The target is a NIPSNAP family protein from Phenylobacterium sp.

Target sequence: MIYELRIYEPVEGRTEALRDRLLNRAMPMMPDHRIEVVAAFTPTPDDGRVVYLCRFEDEDARAAAWAAFAADPRWKSLREETEVDGPLIKTMASTLMRSALSGADKF

Starting minibinder sequence: MRSFIYKLSLPDGRRVLLFVAVHEVYEEGKPPSYALYAILIVYDEKTGELELDLFLLEPASSDKAAAEEALEAAERARERYFEEILEEYERRRR

A model of the two together, with the target as the first chain:
């Protein structure tokens, strides 16, 4: 099992649009592509970012899962619809982790 | 290694995990950059609540080696980092 922590920074003025798209529209599609979202958070203090944790079998599974999601026509249409006036995401930060504990899925 | 973890169980029944990592930061039209974040995860066994707070330790830059050196320095000082981050977490909740 590997974990990926993803941090999205919104374009100025796009926080609500980014969070709505990610949490309410894109995330429901992710299980169809074997992307397991373990948890999602908004930071304190709230700076507009959104943080979520994904889990994958291994790195090859992760790469294939994101490629399949990116190719999904539903996601492509959603991105086009929501980005008519420009992108929602300014930056995305990512780090990969492996559990160091026996029974790694305690989250 | 791009991360370290520091765990502590508090007497009040909270489990605290400090995760410090170099993150790859992507911006359209730019090469990747590297930032150092501390992530505090607090699990309260009494309520079952899980919270996450995020602390930027080093801003994003193109210098991956500097980010990794900053990570190593934070690991050597992990008890101090943990104390300061937990104190800030507590302050933010008030």
């Amino acid at each position: 099992m590997i974990y990926e922590l993803r941090i999205y920074e919104p374009v100025e003025g796009r926080t609500e649009a980014l969070r709505d798209r990610l949490l309410n529209r894109a995330m429901p599609m992710m299980p169809d592509h074997r992307i397991e979202v373990v948890a999602a958070f908004t930071p304190t203090p709230d700076d507009g970012r959104v943080v979520y944790l994904c889990r994958f079998e291994d790195e090859d599974a992760r790469a294939a899962a994101w490629a399949a999601f990116a190719a999904d026509p539903r996601w492509k249409s959603l991105r086009e619809e929501t980005e008519v006036d420009g992108p929602l995401i300014k930056t995305m930060a990512s780090t990969l982790m492996r559990s160091a504990l026996s029974g790694a899925d305690k989250f | 290694m791009r991360s370290f973890i520091y765990k502590l169980s508090l007497p009040d029944g909270r489990r605290v995990l400090l995760f410090v990592a170099v993150h790859e930061v992507y911006e359209e039209g730019k090469p990747p950059s590297y930032a150092l974040y501390a992530i505090l995860i607090v699990y309260d066994e009494k309520t079952g609540e899980l919270e996450l707070d995020l602390f930027l330790l080093e801003p994003a830059s193109s210098d991956k080696a500097a980010a990794e050196e900053a990570l190593e320095a934070a690991e050597r000082a992990r008890e101090r980092y943990f104390e300061e981050i937990l104190e800030e977490y507590e302050r933010r909740r008030r």

However plausible they seem, all the structures and binding effects described here are computed, not measured.

## Step 1: His23

The starting design has no reliable pose, so His23, on its second strand, has no assignable contacts. Would the His23→Phe variant be preferred for engaging the target?

Result: Yes, it is predicted to bind better and becomes the parent. Phe23 rests against target Leu5, Ile7, Ala93, Ser94 and Thr95. A nonpolar ring probably suits this largely hydrophobic patch of sheet better than polar histidine does.

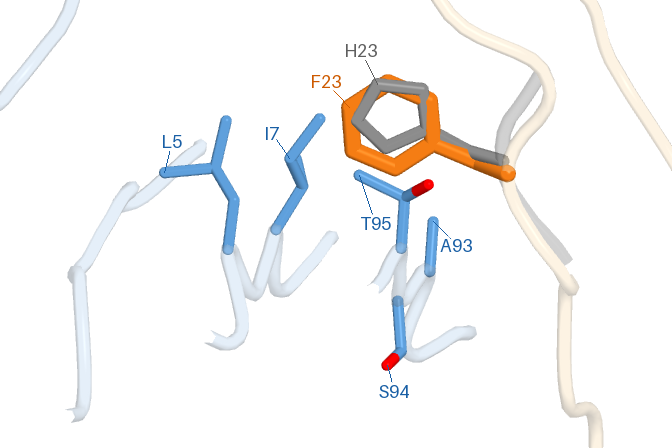
His23→Phe, with the old side chain gray, the new one orange, and target Leu5, Ile7, Ala93, Ser94 and Thr95 blue. Here and below, any dashes link polar atoms that lie close in one sampled model; the text follows the consensus of the predictions, so the two can differ.

## Step 2: Arg93

Arg93, on the binder's helix, only grazes target Thr44. Does Arg93→Asn favour binding or disfavour it?

Result: It favours predicted binding and is kept. Asn93 settles against Thr44, suggesting that a short, neutral side chain fits this target loop more easily.

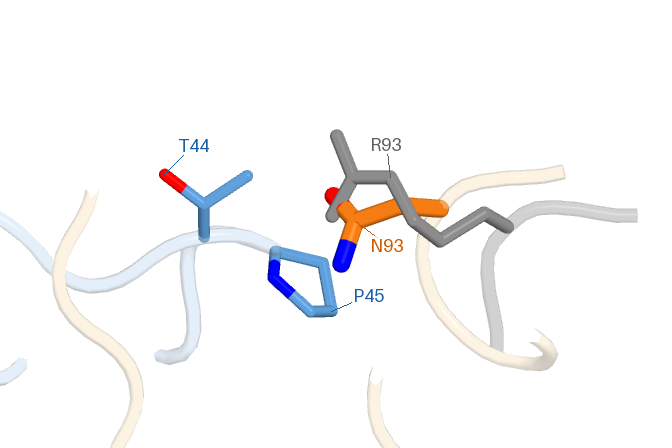
Arg93→Asn beside target Thr44 and Pro45.

## Step 3: Ile41

Ile41, on the binder's third strand, makes no consistent target contact. How does Ile41→Phe alter the interaction?

Result: The modelled interaction is enhanced, and the replacement stays. The new ring meets the target's own Phe41 and Phe107, while binder Leu52 gains contact with target Pro43. The larger side chain seems to reach aromatic partners that isoleucine cannot.

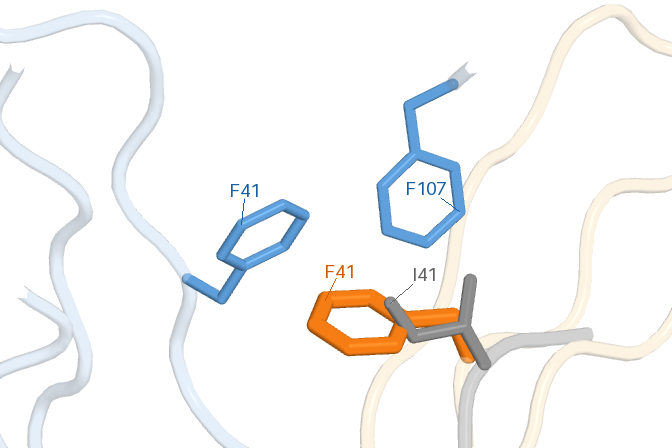
Binder Ile41→Phe with target Phe41 and Phe107.

## Step 4: Glu27

Binder loop residue Glu27 lies against target Thr91. Does Glu27→Ala make the binder stickier?

Result: No, it is predicted to be about equally sticky, so the parent stands. Ala27 just brushes target Lys90 and Thr91, while binder Tyr43 and Leu50 pick up target Phe107. These small losses and gains may cancel.

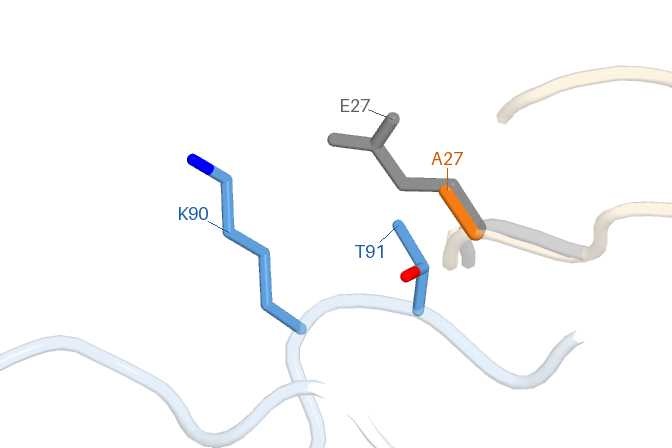
Glu27→Ala near target Lys90 and Thr91.

## Step 5: Glu27 and Glu28

In the same loop, Glu27 contacts target Thr91 and Glu28 skims target Pro87. How does a variant with Glu27→Leu and Glu28→Arg compare with the parent?

Result: Its predicted affinity falls far short, and it no longer has a dependable pose. Removing two negative charges and adding a positive one may be unfavourable near target Arg79 and Lys90, though neither replacement can be blamed alone.

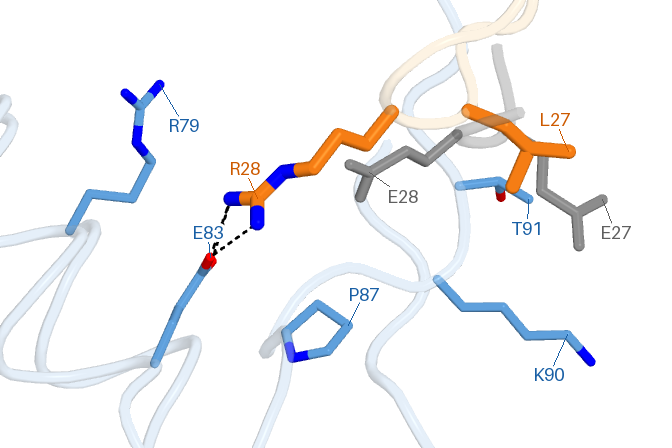
Glu27→Leu and Glu28→Arg with target Arg79, Glu83, Pro87, Lys90 and Thr91.

## Step 6: Phe23

Binder Phe23 covers target Leu5, Ile7 and Ala93 through Thr95. Would the Phe23→Gln variant be preferred over the parent?

Result: No, the parent is predicted to bind far better. The variant cannot be placed on the target with confidence. A flexible, polar amide is presumably a poor substitute for a ring that buries hydrophobic surface.

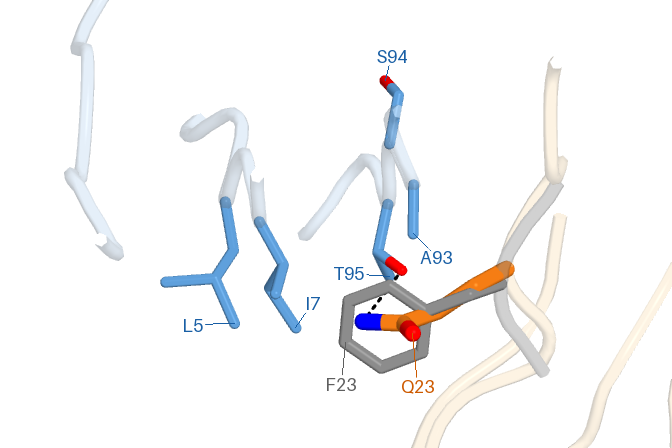
Phe23→Gln with target Leu5, Ile7 and Ala93 through Thr95.

## Step 7: Glu24

Glu24, on the binder's second strand, shares a backbone hydrogen bond with target Ser94. Does Glu24→Ala favour binding or disfavour it?

Result: Neither, the prediction suggests, and the parent is retained. Ala24 makes the same bond. Strands pair through main-chain atoms, which may be why the glutamate side chain is dispensable.

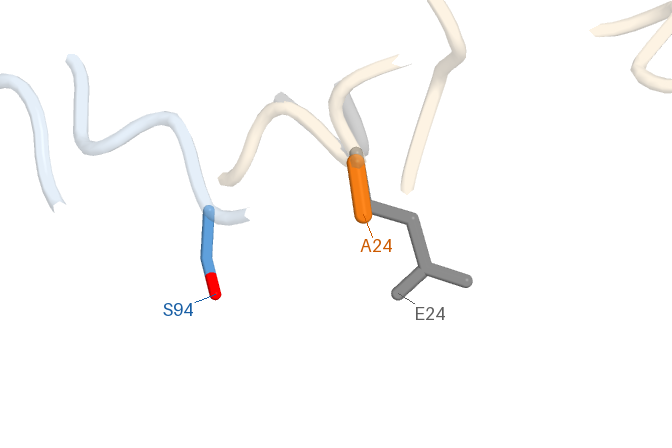
Glu24→Ala beside target Ser94.

## Step 8: Ala21 and Tyr26

On that strand, Ala21 touches target Thr95, while Tyr26 leans on target Met92 and pairs with its backbone. How do Ala21→Tyr and Tyr26→His together alter the interaction?

Result: The computed interaction is greatly diminished. His26 preserves the Met92 contacts, and Tyr21 adds target Met97. However, binder Phe19 loses target Leu5 and Thr95, and binder Leu54 loses target Arg49. The bulky tyrosine may crowd Phe19 away, although this pair cannot establish that.

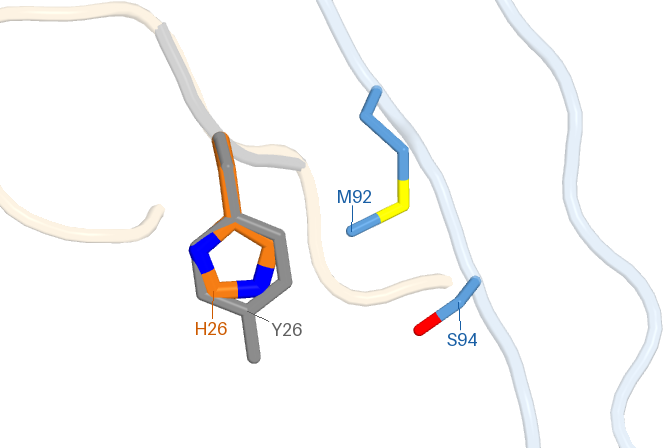
Tyr26→His with target Met92 and Ser94.

## Step 9: Leu17

Leu17, on the binder's second strand, sits against target Phe107. Does Leu17→Tyr make the binder stickier?

Result: No, its expected stickiness is about the same, and leucine stays. Tyr17 finds no lasting target contact, so the leucine's contact probably contributes little.

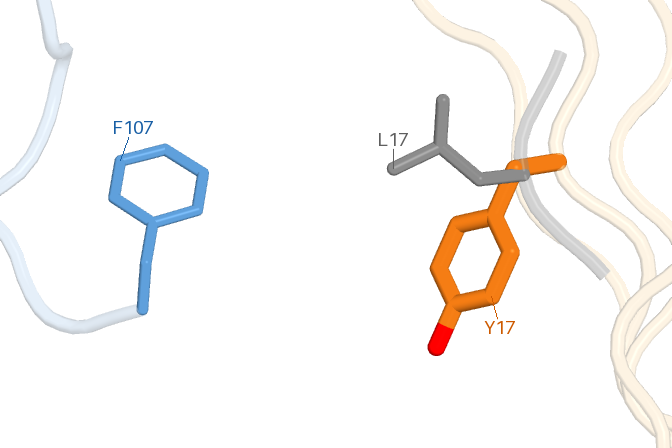
Leu17→Tyr near target Phe107.

## Step 10: Glu28

Binder loop residue Glu28 makes only glancing contact with target Pro87. How does the Glu28→Tyr variant compare with the parent?

Result: It falls short in predicted affinity. Tyr28 has no stable target partner. Losing so light a contact hardly explains the decline; the negative charge may matter, which would also fit step 5.

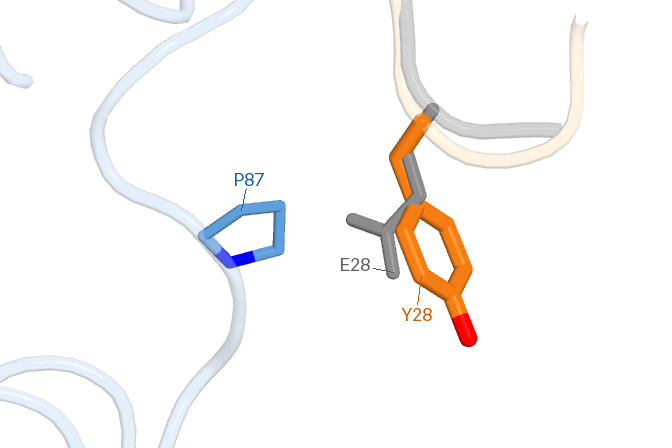
Glu28→Tyr near target Pro87.

## Step 11: Tyr26 and Ile39

Binder Tyr26 packs and pairs backbones with target Met92, and Ile39, on the third strand, touches target Leu5. Would a variant with Tyr26→His and Ile39→Val be preferred over the parent?

Result: Yes, it is predicted to bind better, and both replacements are carried forward. Both new residues keep the old partners, so the contacts do not explain the gain. Since His26 is acceptable here, Tyr21 becomes the likelier cause of the loss in step 8.

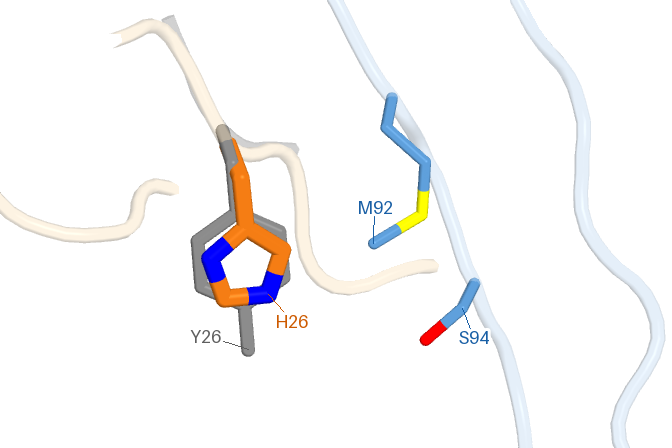
Tyr26→His beside target Met92 and Ser94.

## Step 12: Leu52 and Ser62

Leu52, on the binder's fourth strand, nestles among target Phe41, Pro43 and Val51 and pairs backbones with Thr44. Binder loop residue Ser62 has no regular target contact. Do Leu52→Met and Ser62→Asp favour binding or disfavour it?

Result: Neither, it seems from the prediction, so the parent is unchanged. Met52 reproduces leucine's contacts, and Asp62 remains uninvolved. A similarly sized hydrophobic side chain apparently serves at position 52.

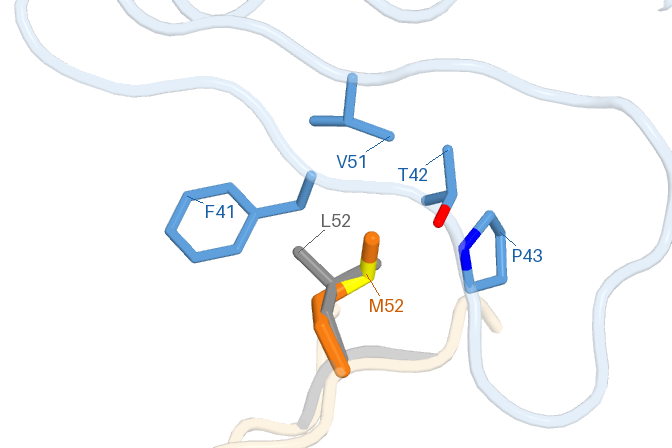
Leu52→Met with target Phe41, Thr42, Pro43 and Val51.

## Step 13: Leu54 and Tyr89

Leu54, on the binder's fourth strand, fits against target Ile7, Arg49 and Val51, while Tyr89, on its helix, grazes target Thr44. How do Leu54→Phe and Tyr89→Asn alter the interaction?

Result: The modelled interaction is sharply diminished. Phe54 keeps Ile7 and Val51 but trades Arg49 for target Pro43, and Asn89 still grazes Thr44. Binder Asp53 now touches Thr44, while binder Asn93 loses its hydrogen bond to that residue's backbone. The ring may shift the binder along this loop, but either replacement could contribute.

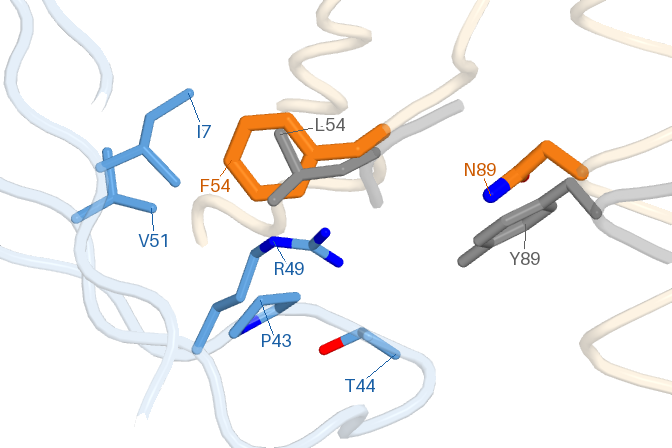
Leu54→Phe and Tyr89→Asn with target Ile7, Pro43, Thr44, Arg49 and Val51.

## Step 14: Phe23

Binder Phe23 spans from target Ala93, Ser94 and Thr95 to Leu5 and Ile7. Does Phe23→Asn make the binder stickier?

Result: No, it is predicted to be much less sticky. Asn23 retains Ala93 through Thr95 but misses Leu5 and Ile7, and a new contact between binder Val25 and target Ala93 does not compensate. Asparagine is probably too short and too polar.

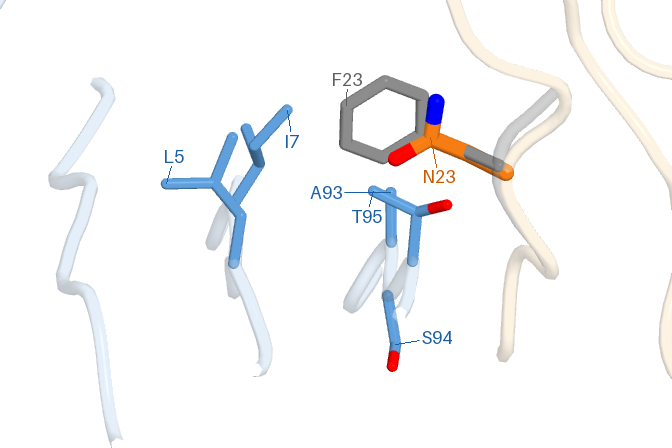
Phe23→Asn with target Leu5, Ile7 and Ala93 through Thr95.

## Step 15: Ala21 and Arg92

Binder Ala21 meets target Thr95, and Arg92, on the binder's helix, rests on target Pro45. How does a variant with Ala21→Leu and Arg92→Ile compare with the parent?

Result: Its computed affinity falls far short. Leu21 adds target Met97, but binder Phe19 again loses target Leu5 and Thr95. Ile92 leaves Pro45, and target Thr44 exchanges binder Glu51 for Asp53. The echo of step 8 suggests crowding at position 21, though losing Arg92 may also cost something.

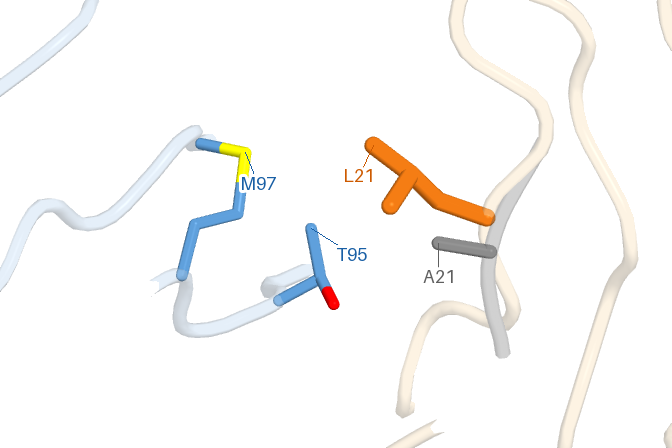
Ala21→Leu with target Thr95 and Met97.

## Step 16: Phe23

The ring of binder Phe23 contacts target Leu5, Ile7 and Ala93 through Thr95. Would the Phe23→Val variant be preferred over the parent?

Result: No, the parent is expected to bind far better. Val23 reaches only Ala93 and Thr95. Elsewhere, binder Lys7 gains target Leu101 and binder Tyr37 hydrogen-bonds to target Arg49, while binder Glu51 and Leu54 lose Thr44 and Arg49 respectively. Considered with glutamine and asparagine, valine suggests that this site needs both nonpolar character and reach.

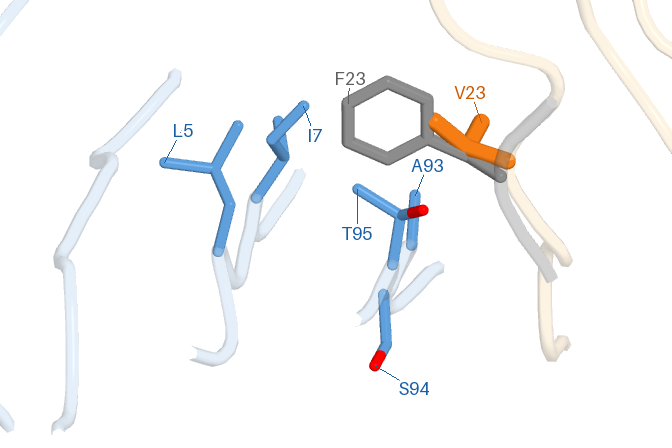
Phe23→Val with target Leu5, Ile7 and Ala93 through Thr95.

## Step 17: Leu54

Binder Leu54 is tucked against target Ile7, Arg49 and Val51. Does Leu54→Arg favour binding or disfavour it?

Result: It strongly disfavours predicted binding. Arg54 gives up those partners and merely brushes target Thr44, which loses its contact with binder Glu51 and its hydrogen bond with binder Asn93. A long, positive side chain probably suits neither the hydrophobic surface nor the neighbouring Arg49.

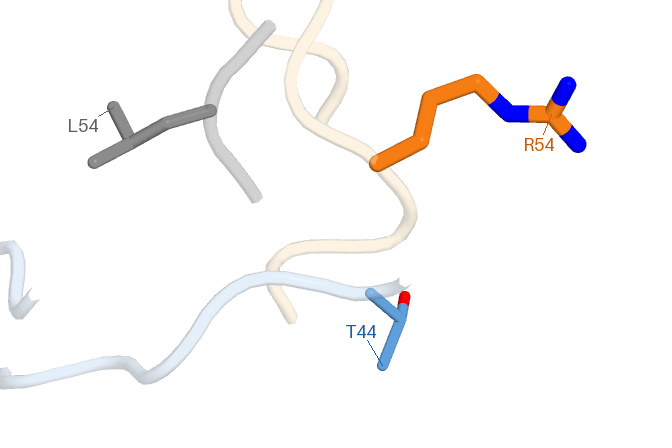
Leu54→Arg near target Thr44, with the old binder superimposed on the new pose.

## Step 18: Ser3 and Arg76

Neither Ser3, on the binder's first strand, nor Arg76, on its helix, consistently touches the target. How do Ser3→Asn and Arg76→Ala alter the interaction?

Result: The predicted interaction is enhanced, and this variant becomes the parent. Asn3 lightly touches target Leu96 and Met97, while Ala76 remains without a regular partner. Such faint contacts leave the gain largely unexplained, and neither replacement can take sole credit.

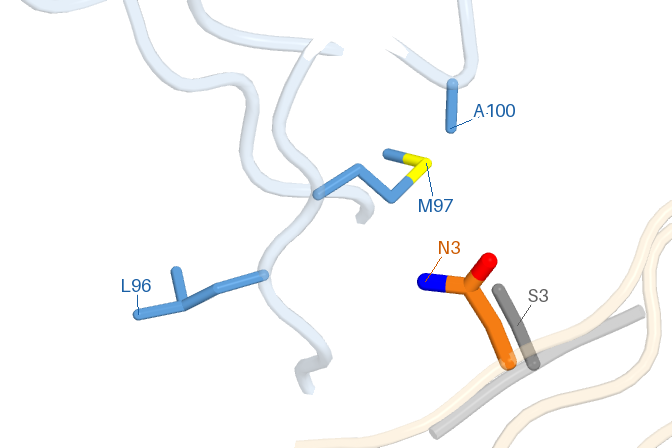
Ser3→Asn with target Leu96, Met97 and Ala100.

## Step 19: Asn3

Binder Asn3 sits just within reach of target Leu96 and Met97. Does Asn3→Leu make the binder stickier?

Result: No, it is modelled as far less sticky. Leu3 presses against Met97 and binder Val39 gains contact with target Leu5, but binder Leu54 loses target Arg49 and Val51. Closer packing at one edge may tilt the binder away from more valuable contacts.

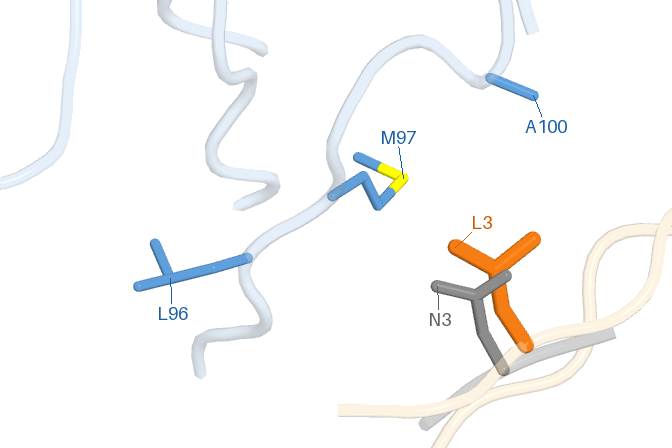
Asn3→Leu with target Leu96, Met97 and Ala100.

## What the target wants

The best design comes from step 18 and carries Ser3→Asn, His23→Phe, Tyr26→His, Ile39→Val, Ile41→Phe, Arg76→Ala and Arg93→Asn. It is predicted to bind far better than the start, with a confidently modelled interface.

Final sequence: MRNFIYKLSLPDGRRVLLFVAVFEVHEEGKPPSYALYAVLFVYDEKTGELELDLFLLEPASSDKAAAEEALEAAEAARERYFEEILEEYERRNR

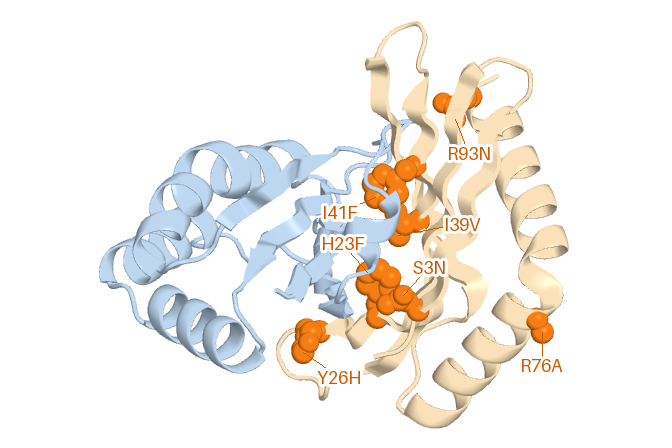
The final complex, with the target pale blue, the binder pale orange and side chains that differ from the start as orange spheres.

The predictions favour a binder that pairs backbones with target Met92, Ser94 and Thr44, through its positions 26, 24 and 52, and covers the target's sheet with well-sized hydrophobic groups. Phenylalanine does best among the residues tried at binder position 23, over target Leu5 and Ile7, and at 41, against target Phe41. Binder position 54 prefers leucine, while 52 appears to accept leucine or methionine.

At the rim, the predictions favour polar binder residues: Asn93 hydrogen-bonded to target Thr44, Glu28 in a salt bridge with target Arg79, and asparagine over leucine at position 3. They argue against small or polar residues at 23, arginine at 54 and loss of the acid at 28. Less certainly, because those replacements come in pairs, they also discourage extra bulk at 21 and 54.